Client: The target is xanthine phosphoribosyltransferase from Sarcina.

Target sequence: MEKLKETIRNKGTITEDNILHVDSFINYQMDVKLFNEIGKEFKERFKNEKIDKILTVESAGIGISAITSQYFDCVPVVFGKKMDRVSRDALGIYKSEVYSFTKNTLYNVVVKDNLIKKGEKILIIDDFLANASGAFALMDIVKQAGAEVVGVGIVIEKAFQKGRENLENKGIRVESLVSIEKIENGKVYFAK

Starting minibinder: MDEEFEREFIREASRRFPGLPDSDIRLLLDAFLNDGEYPVTTPEARELLAFLLRFRRRWERRR

The predicted pose of the binder on its target:
């Protein structure tokens, strides 16, 4: 998606540690015109699939998914919340545990169990693909509900990490709008 | 730099967890090596995580 590459070049910021920030158009500030182009691109990629619902995780995925849904007949969007603690006796939820090597602790992705129905066809959408931990947590929730993952739509893939390989090893279709080959010396290099 | 760690961990984990696919072991390694996140979706995933954390401590003490 060339428009997204151009926006990253012009508005993306690179930290001293070669980390890309997209604060002014995806994460903290949402460029709604760009989000409409993103949604059209996801529709083009998944146009031959039946999609009953879009599933994402907070925070940046929510806005992207809401706008994208308009191109999928306004299907409902559900998002997982990240929670450090969830009661064992919590009723009416699906949860999936994730370990953070940065924080050396567990947290939960939580979705209310009445929002995903057995047999529904789910498109998962997220802003970044690094190692795919968020996608796997959402896929686990879809499995608990007895629903089906149609695929994973990603705005920005970090191709120098193994997220695509990790998902494809599980037979999951991955569609990334932009793929970053490497980040070096304050510059982003796109894969084709 | 981490290639010896990876090879040794994959070998030891495969022996300890003979029913686990290499892709499951590599999922954990990818998360660990990139300071990322690992989905703990099964009891086996939890056991494999615990094994990695012990293996890392042993590896770091060998210097």
């Amino acid at each position: 998606m060339e428009k997204l590459k151009e926006t990253i070049r012009n508005k993306g910021t690179i930290t001293e540690d070669n980390i890309l920030h997209v604060d002014s158009f995806i994460n903290y500030q949402m460029d709604v015109k760009l989000f409409n182009e993103i949604g059209k691109e996801f529709k083009e990629r998944f146009k031959n699939e039946k999609i009953d619902k879009i599933l994402t995780v907070e925070s940046a995925g929510i806005g992207i998914s809401a706008i994208t849904s308009q191109y999928f007949d306004c299907v409902p969007v559900v998002f997982g919340k990240k929670m450090d603690r969830v009661s064992r006796d919590a009723l009416g939820i699906y949860k999936s545990e994730v370990y953070s090597f940065t924080k050396n602790t567990l947290y939960n992705v939580v979705v209310k169990d009445n929002l995903i129905k057995k047999g529904e066809k789910i498109l998962i959408i997220d802003d970044f693909l690094a190692n795919a931990s968020g996608a796997f947590a959402l896929m686990d929730i879809v499995k608990q509900a007895g629903a089906e993952v149609v695929g994973v739509g990603i705005v920005i893939e970090k191709a120098f990490q193994k997220g695509r390989e990790n998902l494809e090893n599980k037979g999951i279709r991955v569609e990334s709008l932009v793929s970053i080959e490497k980040i070096e010396n304050g510059k982003v290099y796109f894969a084709k | 730099m981490d290639e010896e760690f990876e090879r040794e961990f994959i070998r030891e984990a495969s022996r300890r967890f003979p029913g686990l696919p290499d892709s499951d072991i590599r999922l954990l390694l990818d998360a660990f090596l990139n300071d990322g996140e690992y989905p703990v979706t099964t009891p086996e995933a939890r056991e494999l995580l615990a094994f990695l954390l012990r293996f890392r401590r042993r590896w770091e003490r060998r210097r």

Consultant: Every structure and outcome here is predicted, with no binding measurements behind it.

Client: How does the first round fare, with the binder changed from T to Y at position 41, R to V at 46 and L to M at 53?

Consultant: It ranks far worse than the start, which remains our reference. In the binder's third helix, R46 forms a salt bridge with target E97 that valine cannot make. Y41 adds target F136 to its D140 contact, and M53 settles against target Y99 and F101. The lost bridge may outweigh those gains, though it is not tested alone.

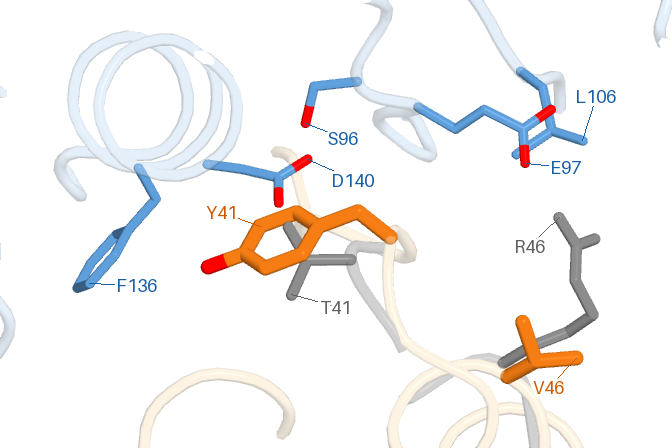
T to Y at 41 and R to V at 46 near target E97, F136 and D140, with old side chains gray, new ones orange and target residues blue. The close-ups each come from a single predicted structure, whose polar contacts are dashed; the text follows the consensus of the predictions, so the two can differ.

Client: What about D to S at position 2, E to Q at 6 and L to F at 53?

Consultant: These are predicted to be advantageous, and all three enter the reference. L53 only grazes target Y99 and F101, whereas the larger phenylalanine rests against both rings. Positions 2 and 6 make no lasting target contact, so aromatic packing is the likeliest explanation, although their share cannot be excluded.

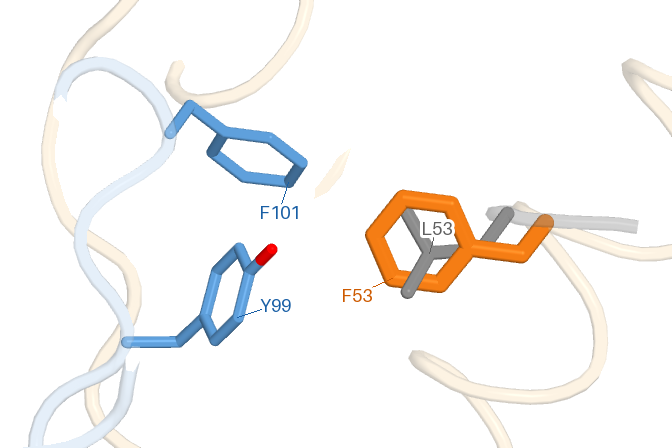
L to F at 53 beside target Y99 and F101.

Client: And L to E at position 28 with D to I at 30?

Consultant: The pair is expected to hurt badly, and the binder can no longer be placed reliably. In the reference's second helix, L28 lies against target F101, while D30 touches target K162 and hydrogen-bonds to N166. Putting charge beside an aromatic ring or removing that hydrogen bond could each be costly.

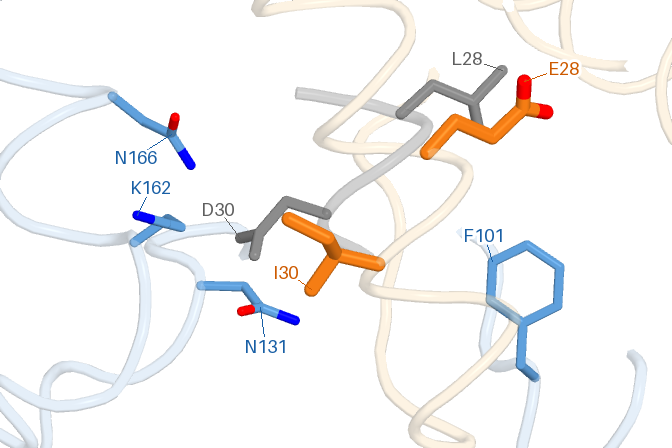
L to E at 28 and D to I at 30, with target F101, K162 and N166.

Client: What comes of F to Y at position 32 and E to Q at 37?

Consultant: That design ranks worse. Y32 still meets target F101, and Q37, in the binder's strand, keeps the glutamate's contacts, including hydrogen bonds to target Y107 and S133. The added hydroxyl or missing charge may matter, but the contacts do not explain the drop.

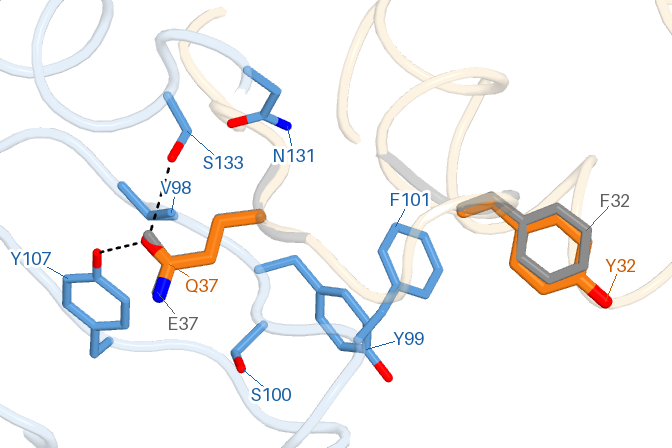
F to Y at 32 and E to Q at 37, with target F101, Y107 and S133.

Client: How about L to W at position 28 and F to L at 32?

Consultant: Together they are predicted to be severely damaging, leaving no dependable model of the complex. Both original side chains sit against target F101. The replacements are also hydrophobic, which suggests that shape matters here as well as oiliness.

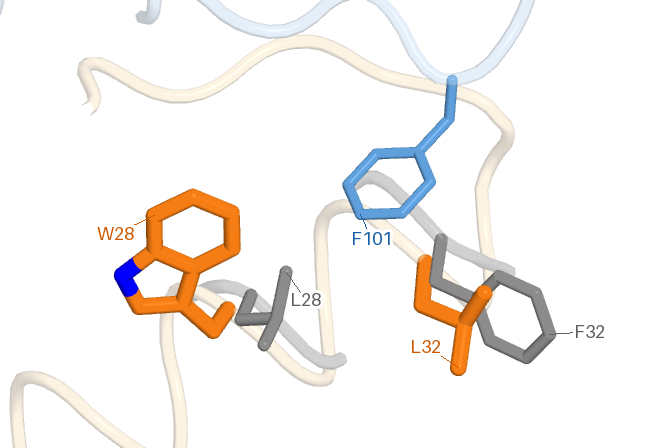
L to W at 28 and F to L at 32 around target F101.

Client: Next are D to E at position 35, E to R at 37 and T to A at 41.

Consultant: This round ranks far worse. R37 loses the hydrogen bonds to target Y107 and S133 and brings positive charge near target K82, probably causing repulsion. In the binder's loops, position 35 loses its backbone hydrogen bond to target T102, while A41 still touches target D140.

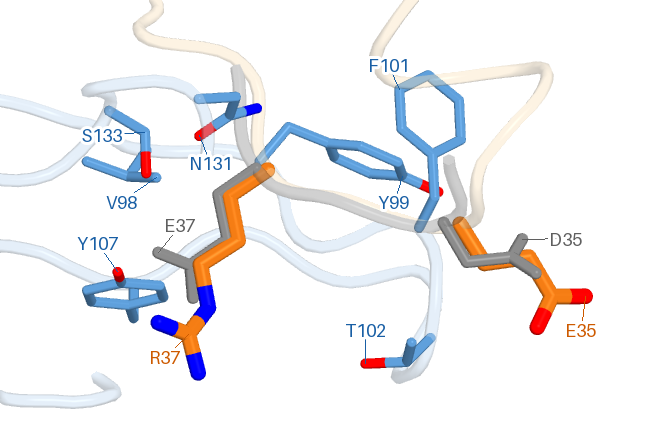
D to E at 35 and E to R at 37, with target T102, Y107 and S133.

Client: What happens with D to S at position 24 and F to N at 32?

Consultant: They are expected to hurt. Serine gives up D24's salt bridge with target K170. N32 still reaches target F101, but offers it a smaller, polar surface. Binder S23 also loses contact with target N169, and binder L49 with F101, so the cost may be spread around.

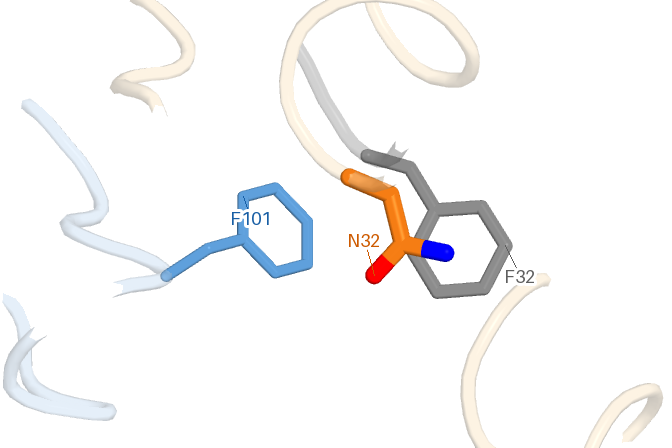
F to N at 32 beside target F101.

Client: And D to N at position 24, D to E at 30 and L to I at 49?

Consultant: The result ranks far worse, conservative as the substitutions look. Neutral N24 loses the bridge to target K170, the longer E30 loses the hydrogen bond to target N166, and I49, in the third helix, keeps target Y99 but lets go of F101. New packing by binder L27 and V40 apparently does not compensate.

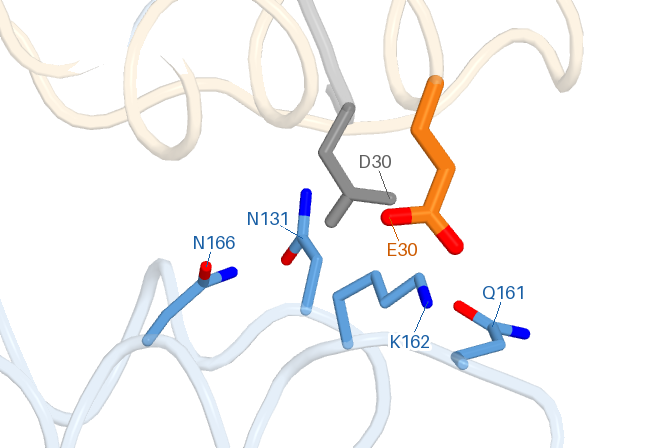
D to E at 30 near target K162 and N166.

Client: Where do E to P at position 37 and Y to E at 38 lead?

Consultant: They are predicted to be very damaging, and no trustworthy bound arrangement emerges. In the reference, Y38 pairs backbone to backbone with target Y99, while E37 lies across target V98, S100 and Y107. Proline lacks a backbone NH and cannot make glutamate's side-chain hydrogen bonds, so it plausibly disrupts this strand.

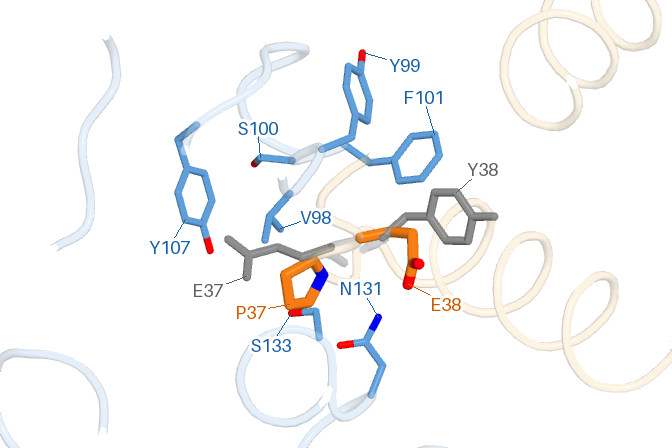
E to P at 37 and Y to E at 38, overlaid on the reference pose beside target Y99, Y107 and S133.

Client: What about L to H at position 27, V to R at 40 and L to M at 52?

Consultant: This set is expected to hurt greatly. R40, in the loop after the strand, gains a salt bridge with target E97, but binder R46 loses its own, so one bridge merely replaces another. M52 drops leucine's contact with target F101. H27 keeps target F136 and N166, though its polar ring may suit F136 less.

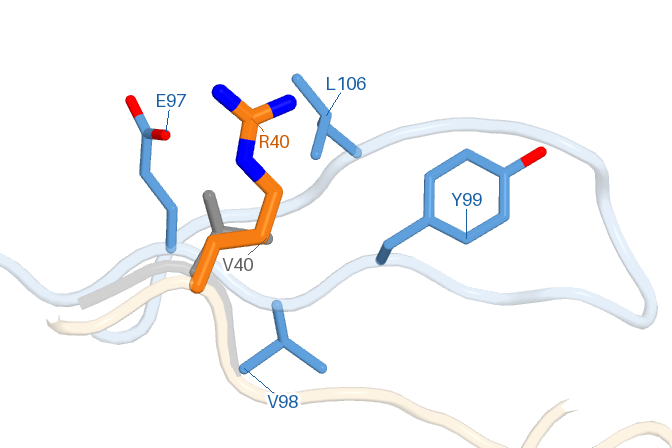
V to R at 40 with target E97, Y99 and L106.

Client: How do L to W at position 28, F to W at 32 and P to S at 39 fare?

Consultant: They rank far worse, with the binder's placement uncertain. Two tryptophans may crowd the space where L28 and F32 meet target F101. Serine also removes the proline ring that rests on target S133 and F136. These effects cannot be separated.

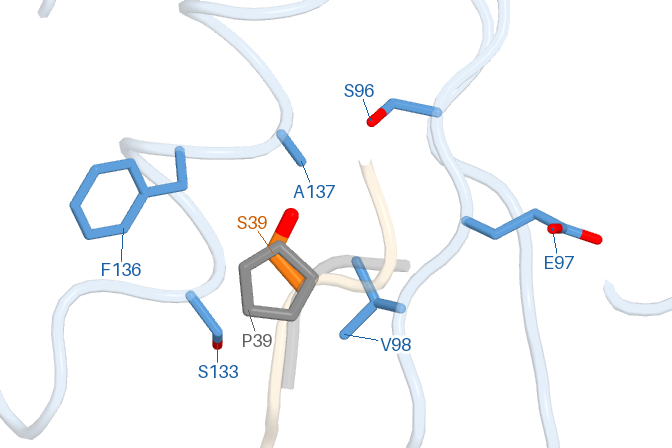
P to S at 39 near target S133 and F136.

Client: And L to M at position 27 with D to R at 30?

Consultant: The pair ranks better and becomes the reference. Both second-helix positions keep their partners: M27 lies against target F136 and N166, and R30 touches target K162 and hydrogen-bonds to N166. Longer, flexible side chains may fit more comfortably, but the contacts show no clear cause, and charge alone would argue against arginine beside lysine.

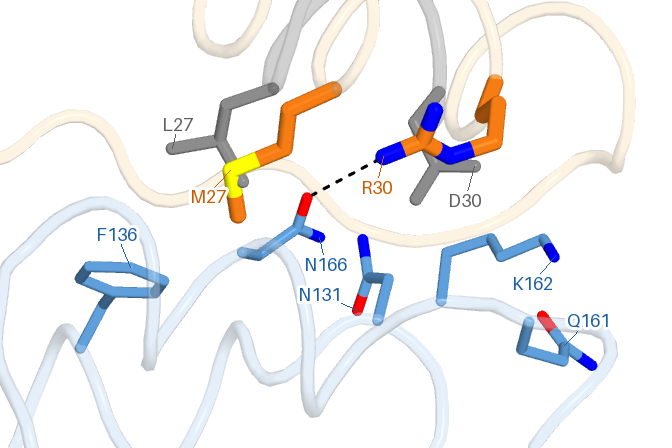
L to M at 27 and D to R at 30, with target F136, K162 and N166.

Client: What follows from D to G at position 35 and Y to F at 38?

Consultant: They are predicted to be tolerated, ranking about level, so the reference stands. Both positions bond through their backbones, 35 to target T102 and 38 to target Y99, which probably explains the latitude. Added contacts from binder M27 to target N131 and binder V40 to target L106 bring no evident benefit.

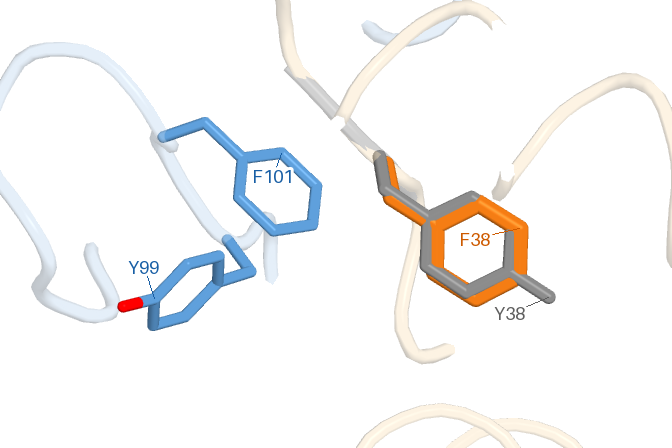
Y to F at 38 beside target Y99 and F101.

Client: Next are R to K at position 30, A to E at 31 and E to Y at 37.

Consultant: That combination is predicted to be highly damaging. K30 loses the hydrogen bond to target N166 and sets its charge near target K162. Y37 keeps the packing but loses the bonds to target Y107 and S133. E31 retains alanine's contact with target F101 and adds a hydrogen bond to N131, without rescuing the design.

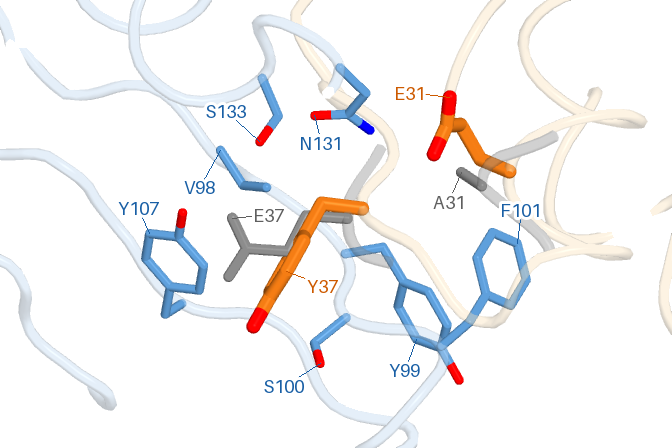
A to E at 31 and E to Y at 37, with target F101, Y107, N131 and S133.

Client: How about R to E at position 54 and E to D at 60?

Consultant: The ranking is essentially unchanged, and neither is kept. These third-helix positions have no persistent target contact before or after, which fits even a charge reversal passing unnoticed.

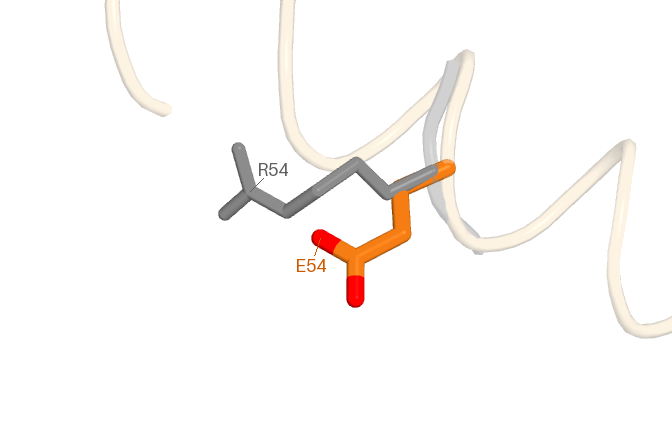
R to E at 54, with no target residue near enough to show.

Client: And L to A at position 28, T to D at 41 and F to Y at 53?

Consultant: This round ranks far worse. Small A28 hardly reaches target F101, and binder L52 loses that ring too. D41 still touches target D140, now placing acid beside acid. Y53 keeps its packing and adds hydrogen bonds to target Y99 and N104, but thinner cover on F101 and likely repulsion seem to count for more.

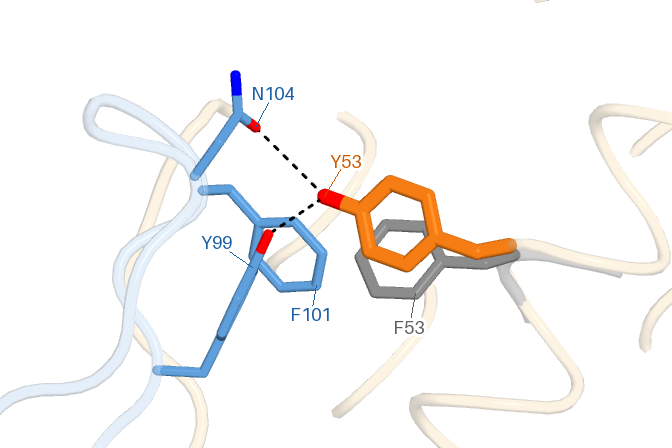
F to Y at 53 with target Y99, F101 and N104.

Client: What about D to G at position 35, Y to F at 38 and R to D at 58?

Consultant: They are expected neither to help nor to hurt, leaving the reference as it is. The backbone bonds to target T102 and Y99 again survive, and position 58, in the third helix, does not engage the target with either side chain.

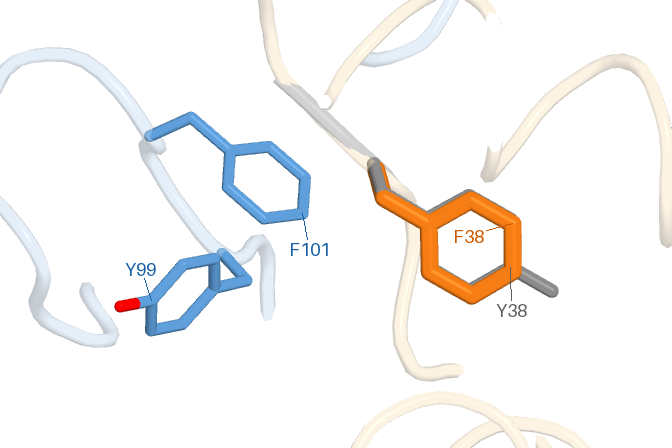
Y to F at 38 next to target Y99 and F101.

Client: Which design is best overall?

Consultant: The reference from round twelve, which ranks better than the start and has a confidently predicted interface. It carries D to S at position 2, E to Q at 6, L to M at 27, D to R at 30 and L to F at 53.

Final sequence: MSEEFQREFIREASRRFPGLPDSDIRMLLRAFLNDGEYPVTTPEARELLAFLFRFRRRWERRR

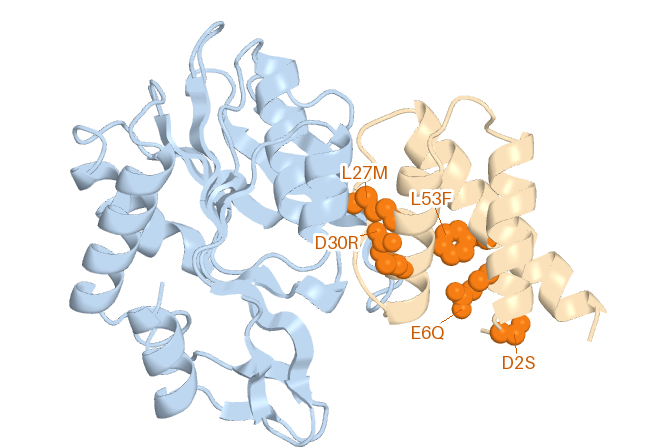
The final complex, with the target pale blue, the binder pale orange and side chains that differ from the start as orange spheres.

Client: What does this target want from a binder?

Consultant: The predictions favor a short strand paired with the target's own, with backbone bonds from binder positions 36, 38 and 40 to target F101, Y99 and E97. They also favor a fitted hydrophobic enclosure for target F101, built from binder L28, A31, F32, L49, L52 and F53.

Around that core, the preferred binder has glutamate at 37 for target Y107 and S133, aspartate at 24 for target K170, and arginine at 46 for target E97. Nonpolar M27 and P39 cover target F136, and R30 hydrogen-bonds to target N166. Positions 35, 38, 54, 58 and 60 accept some change.

Because substitutions come in groups, the cautions are inferences: avoid shrinking the side chains around target F101 or putting tryptophan or polar groups there, replacing binder E37, placing an acid against target D140, and giving up an existing salt bridge for a new contact.